# Variants of an antibody Fv against a bacterial nucleotidyltransferase

The target is a bacterial nucleotidyltransferase: MRDPQERLREMPEAITAIERHVHRSKAAFEQDELLQGWFVWNLQIIGEAARALPEDVRVLAPEIEWPRIVGMRNVLVHGYFDIDADIVWDAASRDAPALKPRIEQLLLRLEGQA

The starting Fv, with heavy and light chains each numbered sequentially: VH: QVQLQESGPGLVKPSETLSLTCTVSGFSISLLYVHWVRQAPGKGLEWLGVIISGGFTLYNTPFTSRLTISVDTSKNQFSLKLSSVTAADTAVYYCAREDGKALDHWGQGTLVTVSS VL: EIVLTQSPDFQSVTPKEKVTITCRASQSVDKPLHWYQQKPDQSPKLLIKHVSQSVSGIPSRFSGSGSGTDFTLTINSLEAEDAATYYCQQSFNLPYTFGQGTKLEIK

Backbone model:
């Protein structure tokens, strides 16, 4: 089982990978299968990391909507359904960037306790 | 522990489909990111693509029209099919597990020769 | 596509020497730059991940450094079993790409 700090470090990296491409328009996203897959993949990484965190770590950042993050992962992991491009775009362009500073703050608290 | 092993025909005729299987053990196949990488004899490594959770696939651009990567969870197997092969597709083919954006476990590789 | 260019392509080295291999990226990559070792007739083996992070089971003589576009793999006291080809690889963007390789031989 991996260390909670290792799990948390994956989240900002995945968010940054998404952010490199959010300046592109929603229309460009809808026409680019590789970009769609890249966003889906990094959103899965974020959600898998959140799901694997111990509850005593998650309660340290109650401002983070953990059930929503894990819920997104569950939708993406069952990808044999048609995934709503609007949902993926909103998660990638708005929700993931907004999450990043909160995860970074949580990481700092855990590293300070070490 | 984590093990990956490629298998399939070592010889494929031009214009036919190359078909390989990667058998995995020591971890849950439904939570894996499995990559395919190839290496032509005496050459470097070339990334082909990845299959991620939910069965989504991402392919290197030159292969998007010829490459299919899939998973069969009931057999703990990943598959690669490359259609319309030529001599340029002769290579050792590897499957590899990704963890944290690094390819931390590789199969032993299998040589596929494309020849009439 | 991010091109990774390694230097040198080939180096003949003496045991116990310090060896450095460089990898230059065509555009800035962050932390997802990794190093692999491939011995003849074997599959690649992960040596260093995320520029400088150690990998379990890898001798401590292997280390990595760098940032931006310039990265280095260092072998601090070369052993005979280190004769191999070394590759850098980036997972910063798709497609994943590898450097062309650096072959080390023992004198």
């Amino acid at each position: 089982m991996r260390d909670p700090q290792e799990r948390l470090r994956e989240m900002p990296e995945a968010i940054t990978a998404i952010e490199r491409h959010v300046h592109r328009s929603k229309a460009a996203f809808e026409q680019d299968e590789l970009l769609q897959g890249w966003f889906v993949w990094n959103l899965q990484i974020i959600g898998e990391a959140a799901r694997a965190l111990p509850e005593d770590v998650r309660v340290l950042a109650p401002e983070i909507e953990w059930p929503r993050i894990v819920g997104m992962r569950n939708v993406l992991v069952h990808g044999y359904f048609d995934i709503d491009a609007d949902i993926v775009w909103d998660a990638a362009s708005r929700d993931a960037p907004a999450l990043k500073p909160r995860i970074e703050q949580l990481l700092l608290r855990l590293e300070g306790q070490a | 522990q984590v093990q990956l092993q490629e298998s399939g025909p070592g010889l494929v005729k031009p214009s036919e489909t190359l078909s390989l299987t990667c058998t995995v053990s020591g971890f849950s196949i439904s939570l894996l990111y499995v990559h395919w990488v190839r290496q032509a004899p005496g050459k470097g490594l070339e990334w082909l693509g990845v299959i991620i959770s939910g069965g989504f696939t991402l392919y290197n651009t030159p292969f998007t029209s010829r490459l299919t990567i899939s998973v069969d969870t009931s057999k703990n197997q990943f598959s690669l099919k490359l259609s319309s092969v030529t001599a340029a597709d002769t290579a050792v083919y590897y499957c590899a597990r990704e963890d944290g954006k690094a390819l931390d476990h590789w199969g032993q590789g299998t040589l596929v020769t494309v020849s009439s | 596509e991010i091109v990774l260019t390694q230097s040198p392509d080939f180096q003949s080295v003496t045991p116990k020497e310090k060896v450095t291999i460089t990898c230059r990226a065509s555009q800035s990559v962050d932390k997802p730059l990794h190093w692999y070792q491939q011995k003849p007739d074997q599959s690649p083996k992960l040596l260093i991940k995320h520029v400088s992070q150690s990998v379990s089971g890898i001798p401590s003589r292997f280390s990595g450094s760098g940032s931006g576009t310039d990265f280095t793999l260092t072998i601090n006291s070369l052993e005979a079993e280190d004769a191999a080809t070394y590759y850098c690889q980036q997972s910063f963007n798709l497609p994943y790409t590898f450097g062309q390789g650096t072959k080390l031989e023992i004198k």

All structures and binding outcomes here are computational estimates, and none has been measured.

## Isoleucine in place of heavy Phe56

This mutation pushes predicted binding upward. In CDR-H2, phenylalanine rests against target Val40 and Ile83, whereas isoleucine only grazes target Val40, Gln44 and Leu76. Some contacts elsewhere disappear, but heavy Lys101 now meets target Trp38 and light Asp30 forms a salt bridge with target Arg20, so the smaller side chain may let other loops settle. The variant becomes the reference.

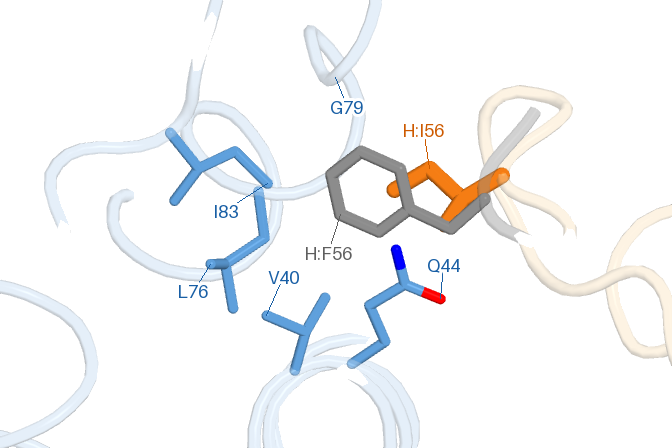
Isoleucine (orange) in place of heavy Phe56 (gray), with target Val40, Gln44, Leu76 and Ile83 (blue). In every panel, a dashed line is a polar contact in that particular model; the discussion ignores those that don't recur across predictions.

## Glutamate in place of heavy Leu31

This variant is predicted to be a better binder. Leucine in CDR-H1 only brushes target Arg7, while glutamate forms a salt bridge with target Arg2. An acid plausibly suits these two arginines better than a hydrocarbon does. This variant is the new reference.

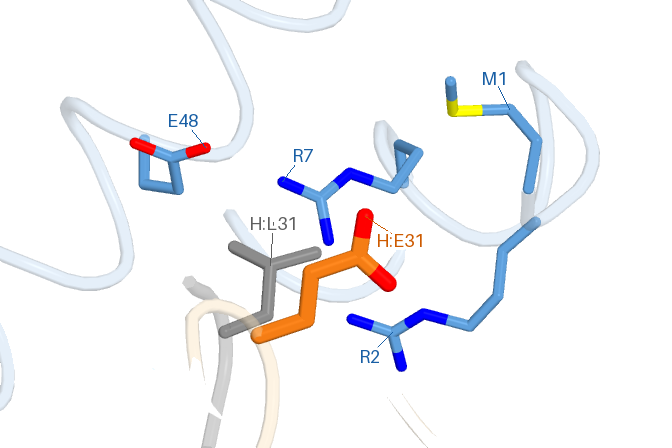
Glutamate in place of heavy Leu31, with target Arg2 and Arg7.

## Methionine in place of heavy Glu98

The modelled interaction with the target suffers greatly. Both side chains lie against target Trp41 from CDR-H3, but the pose shifts. Heavy Ser53 loses its backbone hydrogen bond to target Gln44, and heavy Glu31, although gaining a salt bridge to target Arg51, approaches the like charge of target Glu48. Removing this charge alone may unsettle the loop.

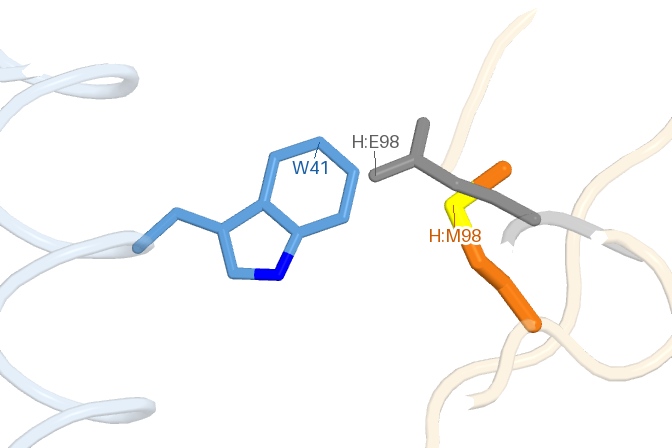
Methionine in place of heavy Glu98, with target Trp41.

## Phenylalanine, histidine and methionine in place of heavy Leu32, heavy Leu58 and light Pro95

Were the binder to take on these mutations, the expected result would be a large loss of binding. In the reference, heavy Leu58 sits against target Gly37, while heavy Leu32 and light Pro95 skim target Arg2 and Leu34, respectively. The variant cannot be placed reliably, and no single mutation can be blamed.

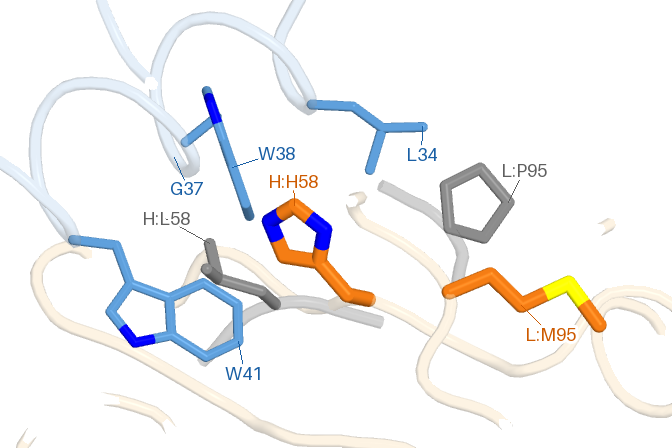
Histidine in place of heavy Leu58 and methionine in place of light Pro95, with target Leu34, Gly37 and Trp41.

## Tyrosine in place of heavy Lys101

This mutation appears highly detrimental to predicted binding. The CDR-H3 lysine lies along target Trp38 and hydrogen bonds to target Asn42. With tyrosine, no dependable pose emerges, perhaps because the loop as it stands relies on the positive charge.

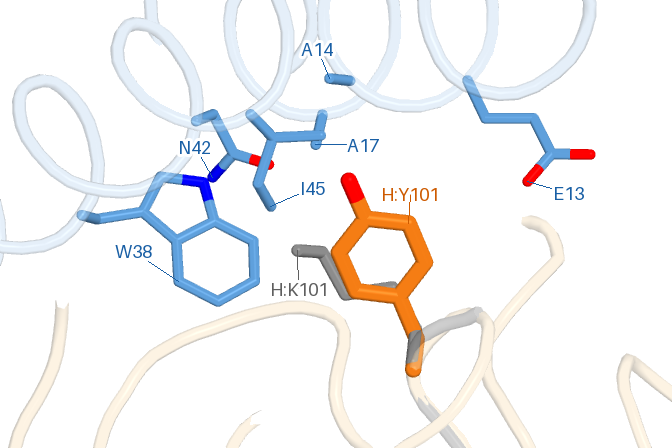
Tyrosine in place of heavy Lys101, overlaid on the reference pose, with target Glu13, Trp38 and Asn42.

## Valine in place of heavy Lys101

With this mutation, the binder is expected to bind far less strongly. Valine is short, uncharged and unable to reproduce the lysine's hydrogen bond to target Asn42. The pose is again uncertain, consistent with a role for the charge in this version of CDR-H3.

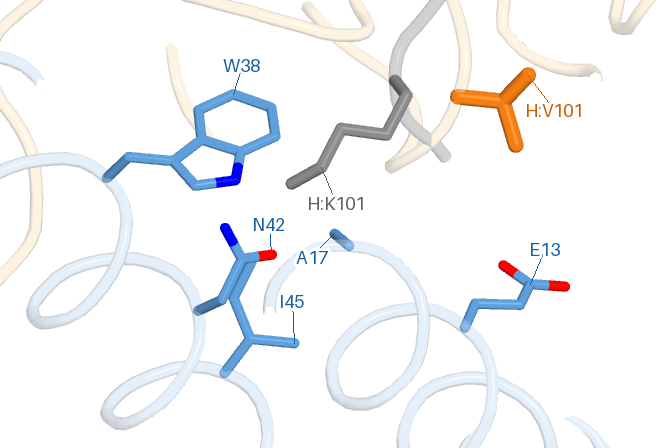
Valine in place of heavy Lys101, overlaid on the reference pose, with target Trp38 and Asn42.

## Aspartate, isoleucine and arginine in place of heavy Glu31, Leu32 and Tyr59

Together, these mutations leave predicted binding about where it was. Heavy positions 31 and 32 make no persistent target contact, giving up the salt bridge to target Arg2, while heavy position 59 still grazes target Leu34. New packing by heavy Leu58 and light Pro95 may compensate. The reference is unchanged.

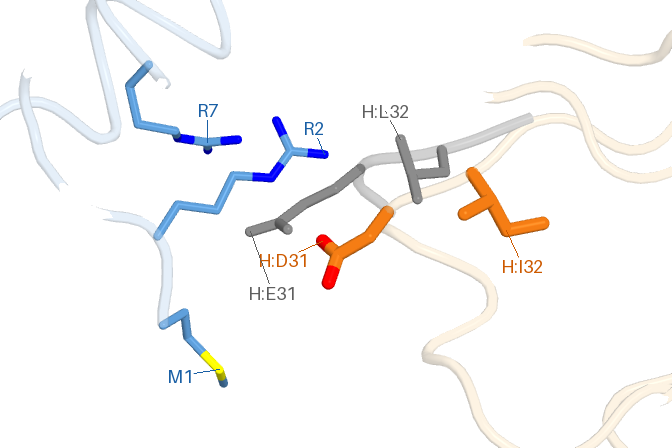
Aspartate and isoleucine in place of heavy Glu31 and Leu32, with target Met1, Arg2 and Arg7.

## Phenylalanine, serine and tyrosine in place of heavy Glu31, heavy Ile52 and light Leu94

The prediction is a much worse binder. The mutations replace an acid paired with target Arg2 and two aliphatic side chains that together cover target Leu34, Trp38 and Trp41. No trustworthy pose results, and this variant cannot separate their effects.

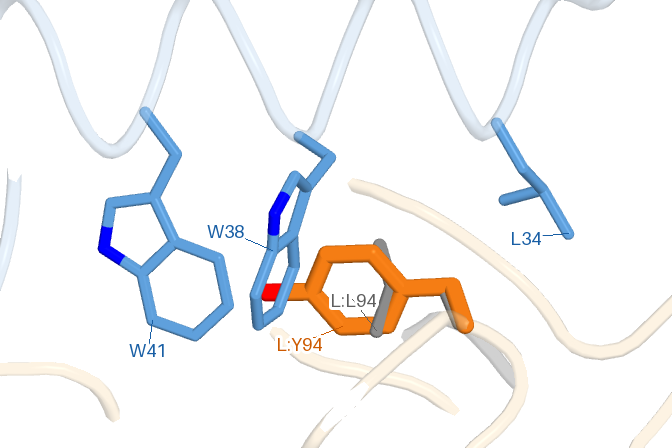
Tyrosine in place of light Leu94, overlaid on the reference pose, with target Leu34, Trp38 and Trp41.

## Leucine, methionine and phenylalanine in place of heavy Gly54, heavy Ile56 and light Ser91

The computed interaction suffers severely. All three original residues touch the target only lightly. Heavy Leu54 now presses on target Leu76, Gly79 and Ile83, and heavy Met56 on target Gln36, Gly37 and Val40, while light Phe91 finds no stable partner. The pose shifts, separating heavy Tyr33 from target Ile45 and heavy Lys101 from target Trp38. The added bulk seems to gain local packing at the expense of the wider fit.

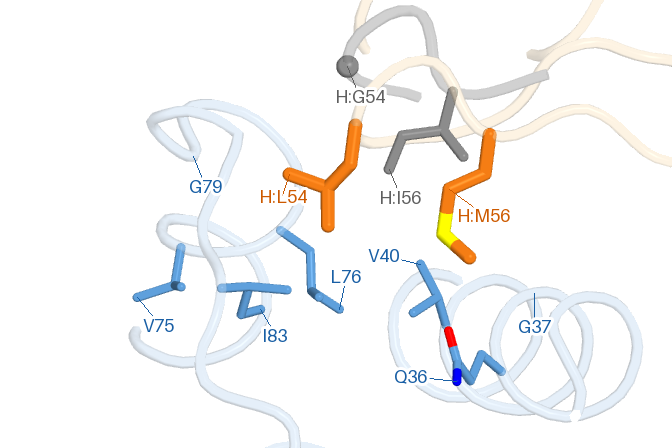
Leucine and methionine in place of heavy Gly54 and Ile56, with target Gln36, Val40, Leu76 and Ile83.

## Glycine in place of heavy Glu31

Adopting this mutation would bring a loss of predicted binding. The salt bridge to target Arg2 gives way to a faint contact, and light Asp30 no longer packs against target Arg20. Lost negative charge is a likely cause, possibly along with greater loop flexibility.

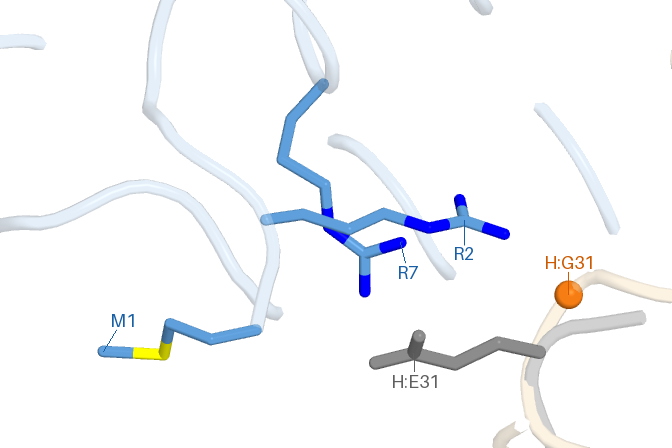
Glycine in place of heavy Glu31, with target Arg2 and Arg7.

## Phenylalanine in place of heavy Ile52

This CDR-H2 mutation appears detrimental to modelled binding. Phenylalanine keeps the contact with target Trp41 and adds one with target Gln44, while light Asp30 loses its packing against target Arg20. The local contacts do not explain the decline.

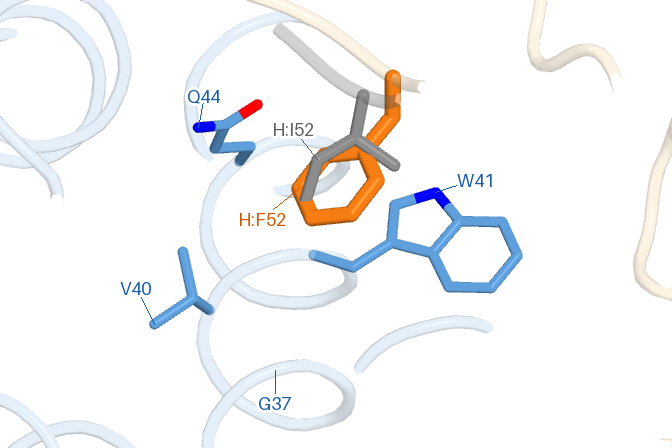
Phenylalanine in place of heavy Ile52, with target Trp41 and Gln44.

## Tyrosine in place of light Leu94

If the binder carries this mutation alone, it is predicted to bind much less strongly. The CDR-L3 leucine nestles against target Leu34 and Trp38, whereas the tyrosine variant has no reliable placement. A larger, rigid ring probably does not fit there.

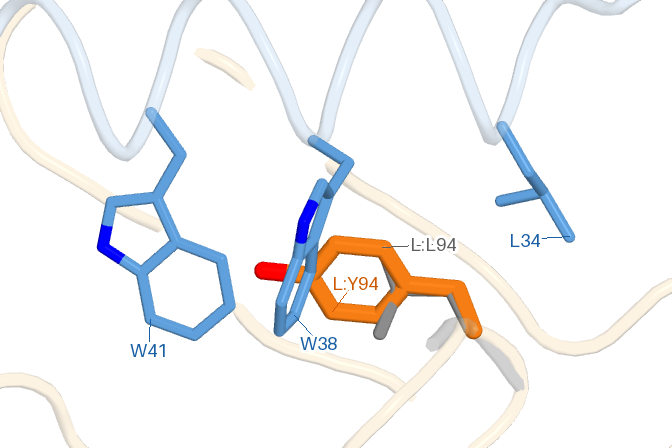
Tyrosine in place of light Leu94, overlaid on the reference pose, with target Leu34 and Trp38.

## Glutamate, methionine and tyrosine in place of heavy Leu32, Glu98 and Lys101

This combination pushes predicted binding upward. Heavy Glu32 turns a marginal contact with target Arg2 into a salt bridge, and heavy Met98 stays against target Trp41. Heavy Tyr101 preserves the lysine's contact with target Trp38 and hydrogen bond to target Asn42, and also reaches target Glu13.

Both CDR-H3 mutations are strongly unfavorable alone. One possibility is that heavy Glu98 and Lys101 balance each other's charge, so replacing either strands the other. The mutation at heavy position 32 may also contribute, and the credit cannot be divided. All three pass into the new reference.

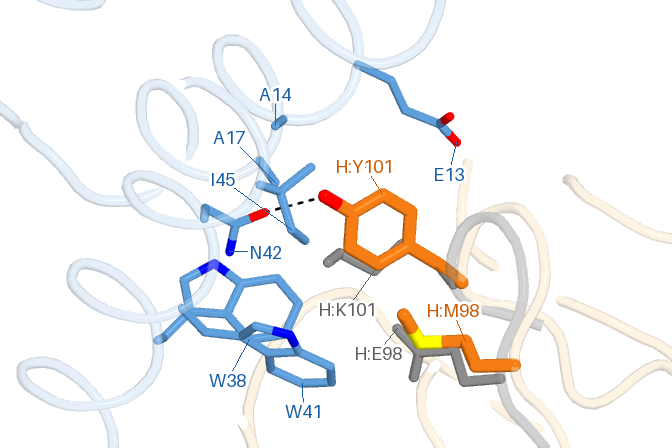
Methionine and tyrosine in place of heavy Glu98 and Lys101, with target Glu13, Trp38, Trp41 and Asn42.

## Tyrosine in place of heavy Val50

This variant is computed to be a far worse binder. Valine in CDR-H2 sits directly against target Trp41, and tyrosine yields no convincing pose. The space beside the tryptophan is probably too tight for another ring.

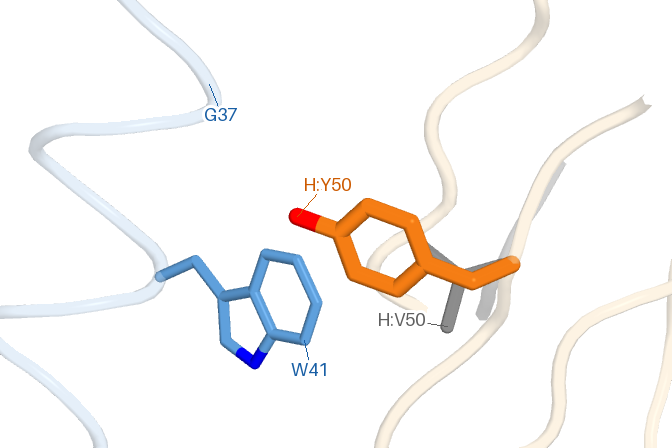
Tyrosine in place of heavy Val50, overlaid on the reference pose, with target Gly37 and Trp41.

## Methionine, phenylalanine and isoleucine in place of heavy Ile52, heavy Tyr101 and light Ser91

The predicted interaction suffers badly. In the reference, heavy Ile52 contacts target Trp41 and Gln44, and light Ser91 brushes target Trp38. Phenylalanine lacks the hydroxyl that heavy Tyr101 can offer target Asn42, but with three mutations and no reliable pose, the cause remains open.

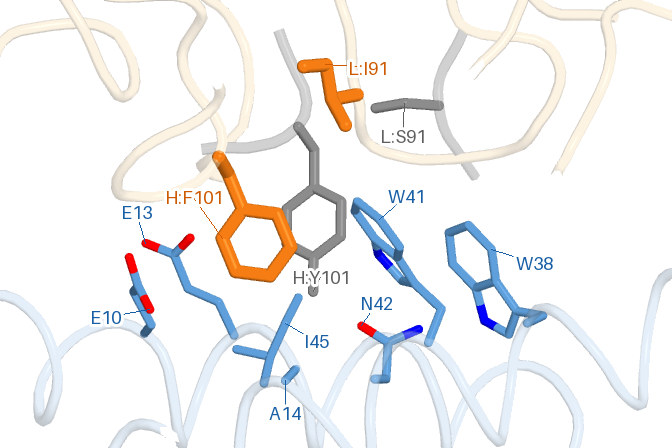
Phenylalanine in place of heavy Tyr101 and isoleucine in place of light Ser91, with target Glu13, Trp38 and Asn42.

## Leucine in place of heavy Gly54

Were the binder to take on this mutation, predicted binding would fall steeply. Glycine grazes target Val77, and leucine merely grazes target Gly79 instead. Heavy Tyr33 gains a hydrogen bond to target Gln44, but heavy Ser53 loses its own, and heavy Glu32 loses its salt bridge. Glycine may permit a CDR-H2 shape that leucine disfavors.

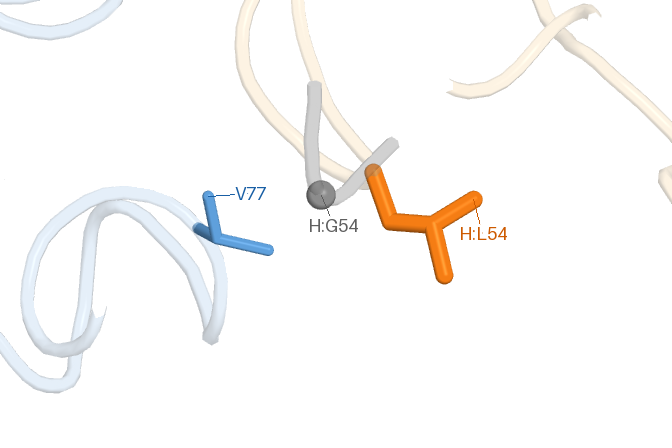
Leucine in place of heavy Gly54, with target Val77.

## Tyrosine in place of heavy Leu58

This mutation appears very detrimental to computed binding. Tyrosine retains the CDR-H2 leucine's contacts with target Gly37 and Trp41 and adds hydrogen bonds to the backbone of target Leu34 and Trp38. These occur in a different pose, however, suggesting that the original arrangement cannot accommodate the ring.

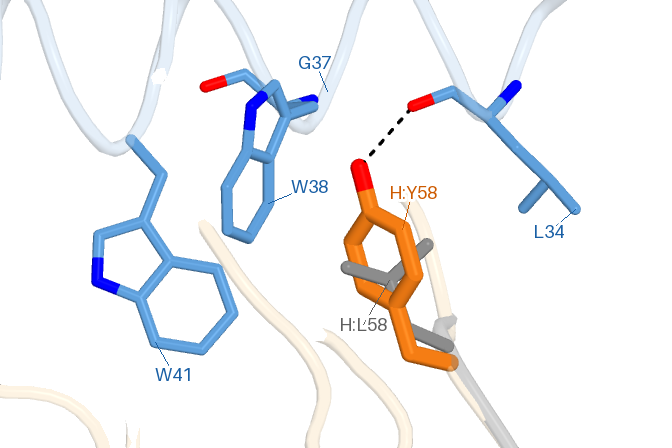
Tyrosine in place of heavy Leu58, the reference overlaid on the variant's pose, with target Leu34, Gly37, Trp38 and Trp41.

## Aspartate in place of heavy Glu31

With this mutation, the binder is expected to bind about as strongly. In this reference, heavy Glu31 makes a backbone hydrogen bond with target Arg2, while heavy Glu32 supplies the salt bridge. Aspartate only skims target Arg2 and Arg7, but keeping a negative charge nearby may suffice. Glutamate is retained.

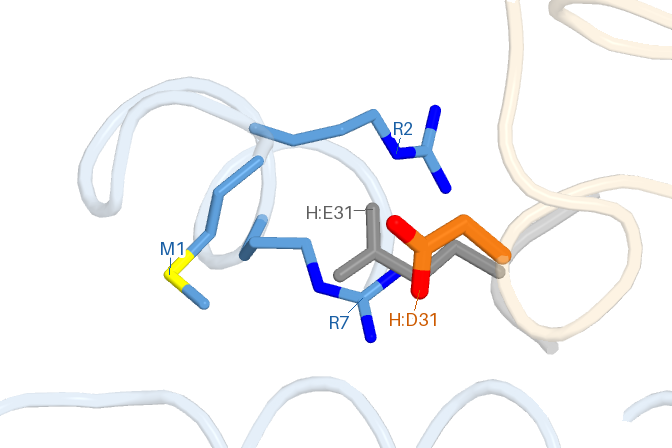
Aspartate in place of heavy Glu31, with target Arg2 and Arg7.

## The design with heavy Glu31, Glu32, Ile56, Met98 and Tyr101

The highest-ranked design carries these five mutations and an unchanged light chain. It is predicted to bind far better than the starting Fv, with a confidently modelled interface.

Its sequence is: VH: QVQLQESGPGLVKPSETLSLTCTVSGFSISEEYVHWVRQAPGKGLEWLGVIISGGITLYNTPFTSRLTISVDTSKNQFSLKLSSVTAADTAVYYCARMDGYALDHWGQGTLVTVSS VL: EIVLTQSPDFQSVTPKEKVTITCRASQSVDKPLHWYQQKPDQSPKLLIKHVSQSVSGIPSRFSGSGSGTDFTLTINSLEAEDAATYYCQQSFNLPYTFGQGTKLEIK

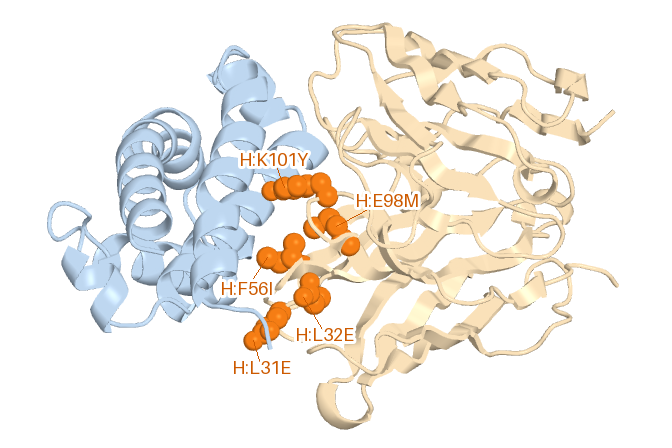
The final complex, with the target pale blue, the binder pale orange and side chains that differ from the start as orange spheres.

The predictions favor a close, largely hydrophobic fit around two target tryptophans. Heavy Tyr33, His35, Val50, Ile52, Leu58 and Met98 surround target Trp41, while heavy Tyr101 and light Leu94 and Tyr96 cover target Trp38. Polar contacts complete the site: acids at heavy positions 31 and 32 face target Arg2, light Asp30 pairs with target Arg20, and heavy Ser53 and Tyr101 hydrogen bond to target Gln44 and Asn42, respectively.

They also favor glycine at heavy position 54 and aliphatic side chains over aromatic rings at heavy positions 50, 52, 56 and 58 and light position 94. Methionine and tyrosine at heavy positions 98 and 101 are favored only when introduced together, here alongside heavy Glu32. The predictions argue against replacing heavy Glu98 or Lys101 alone, and against bulk that adds contacts while displacing the binder.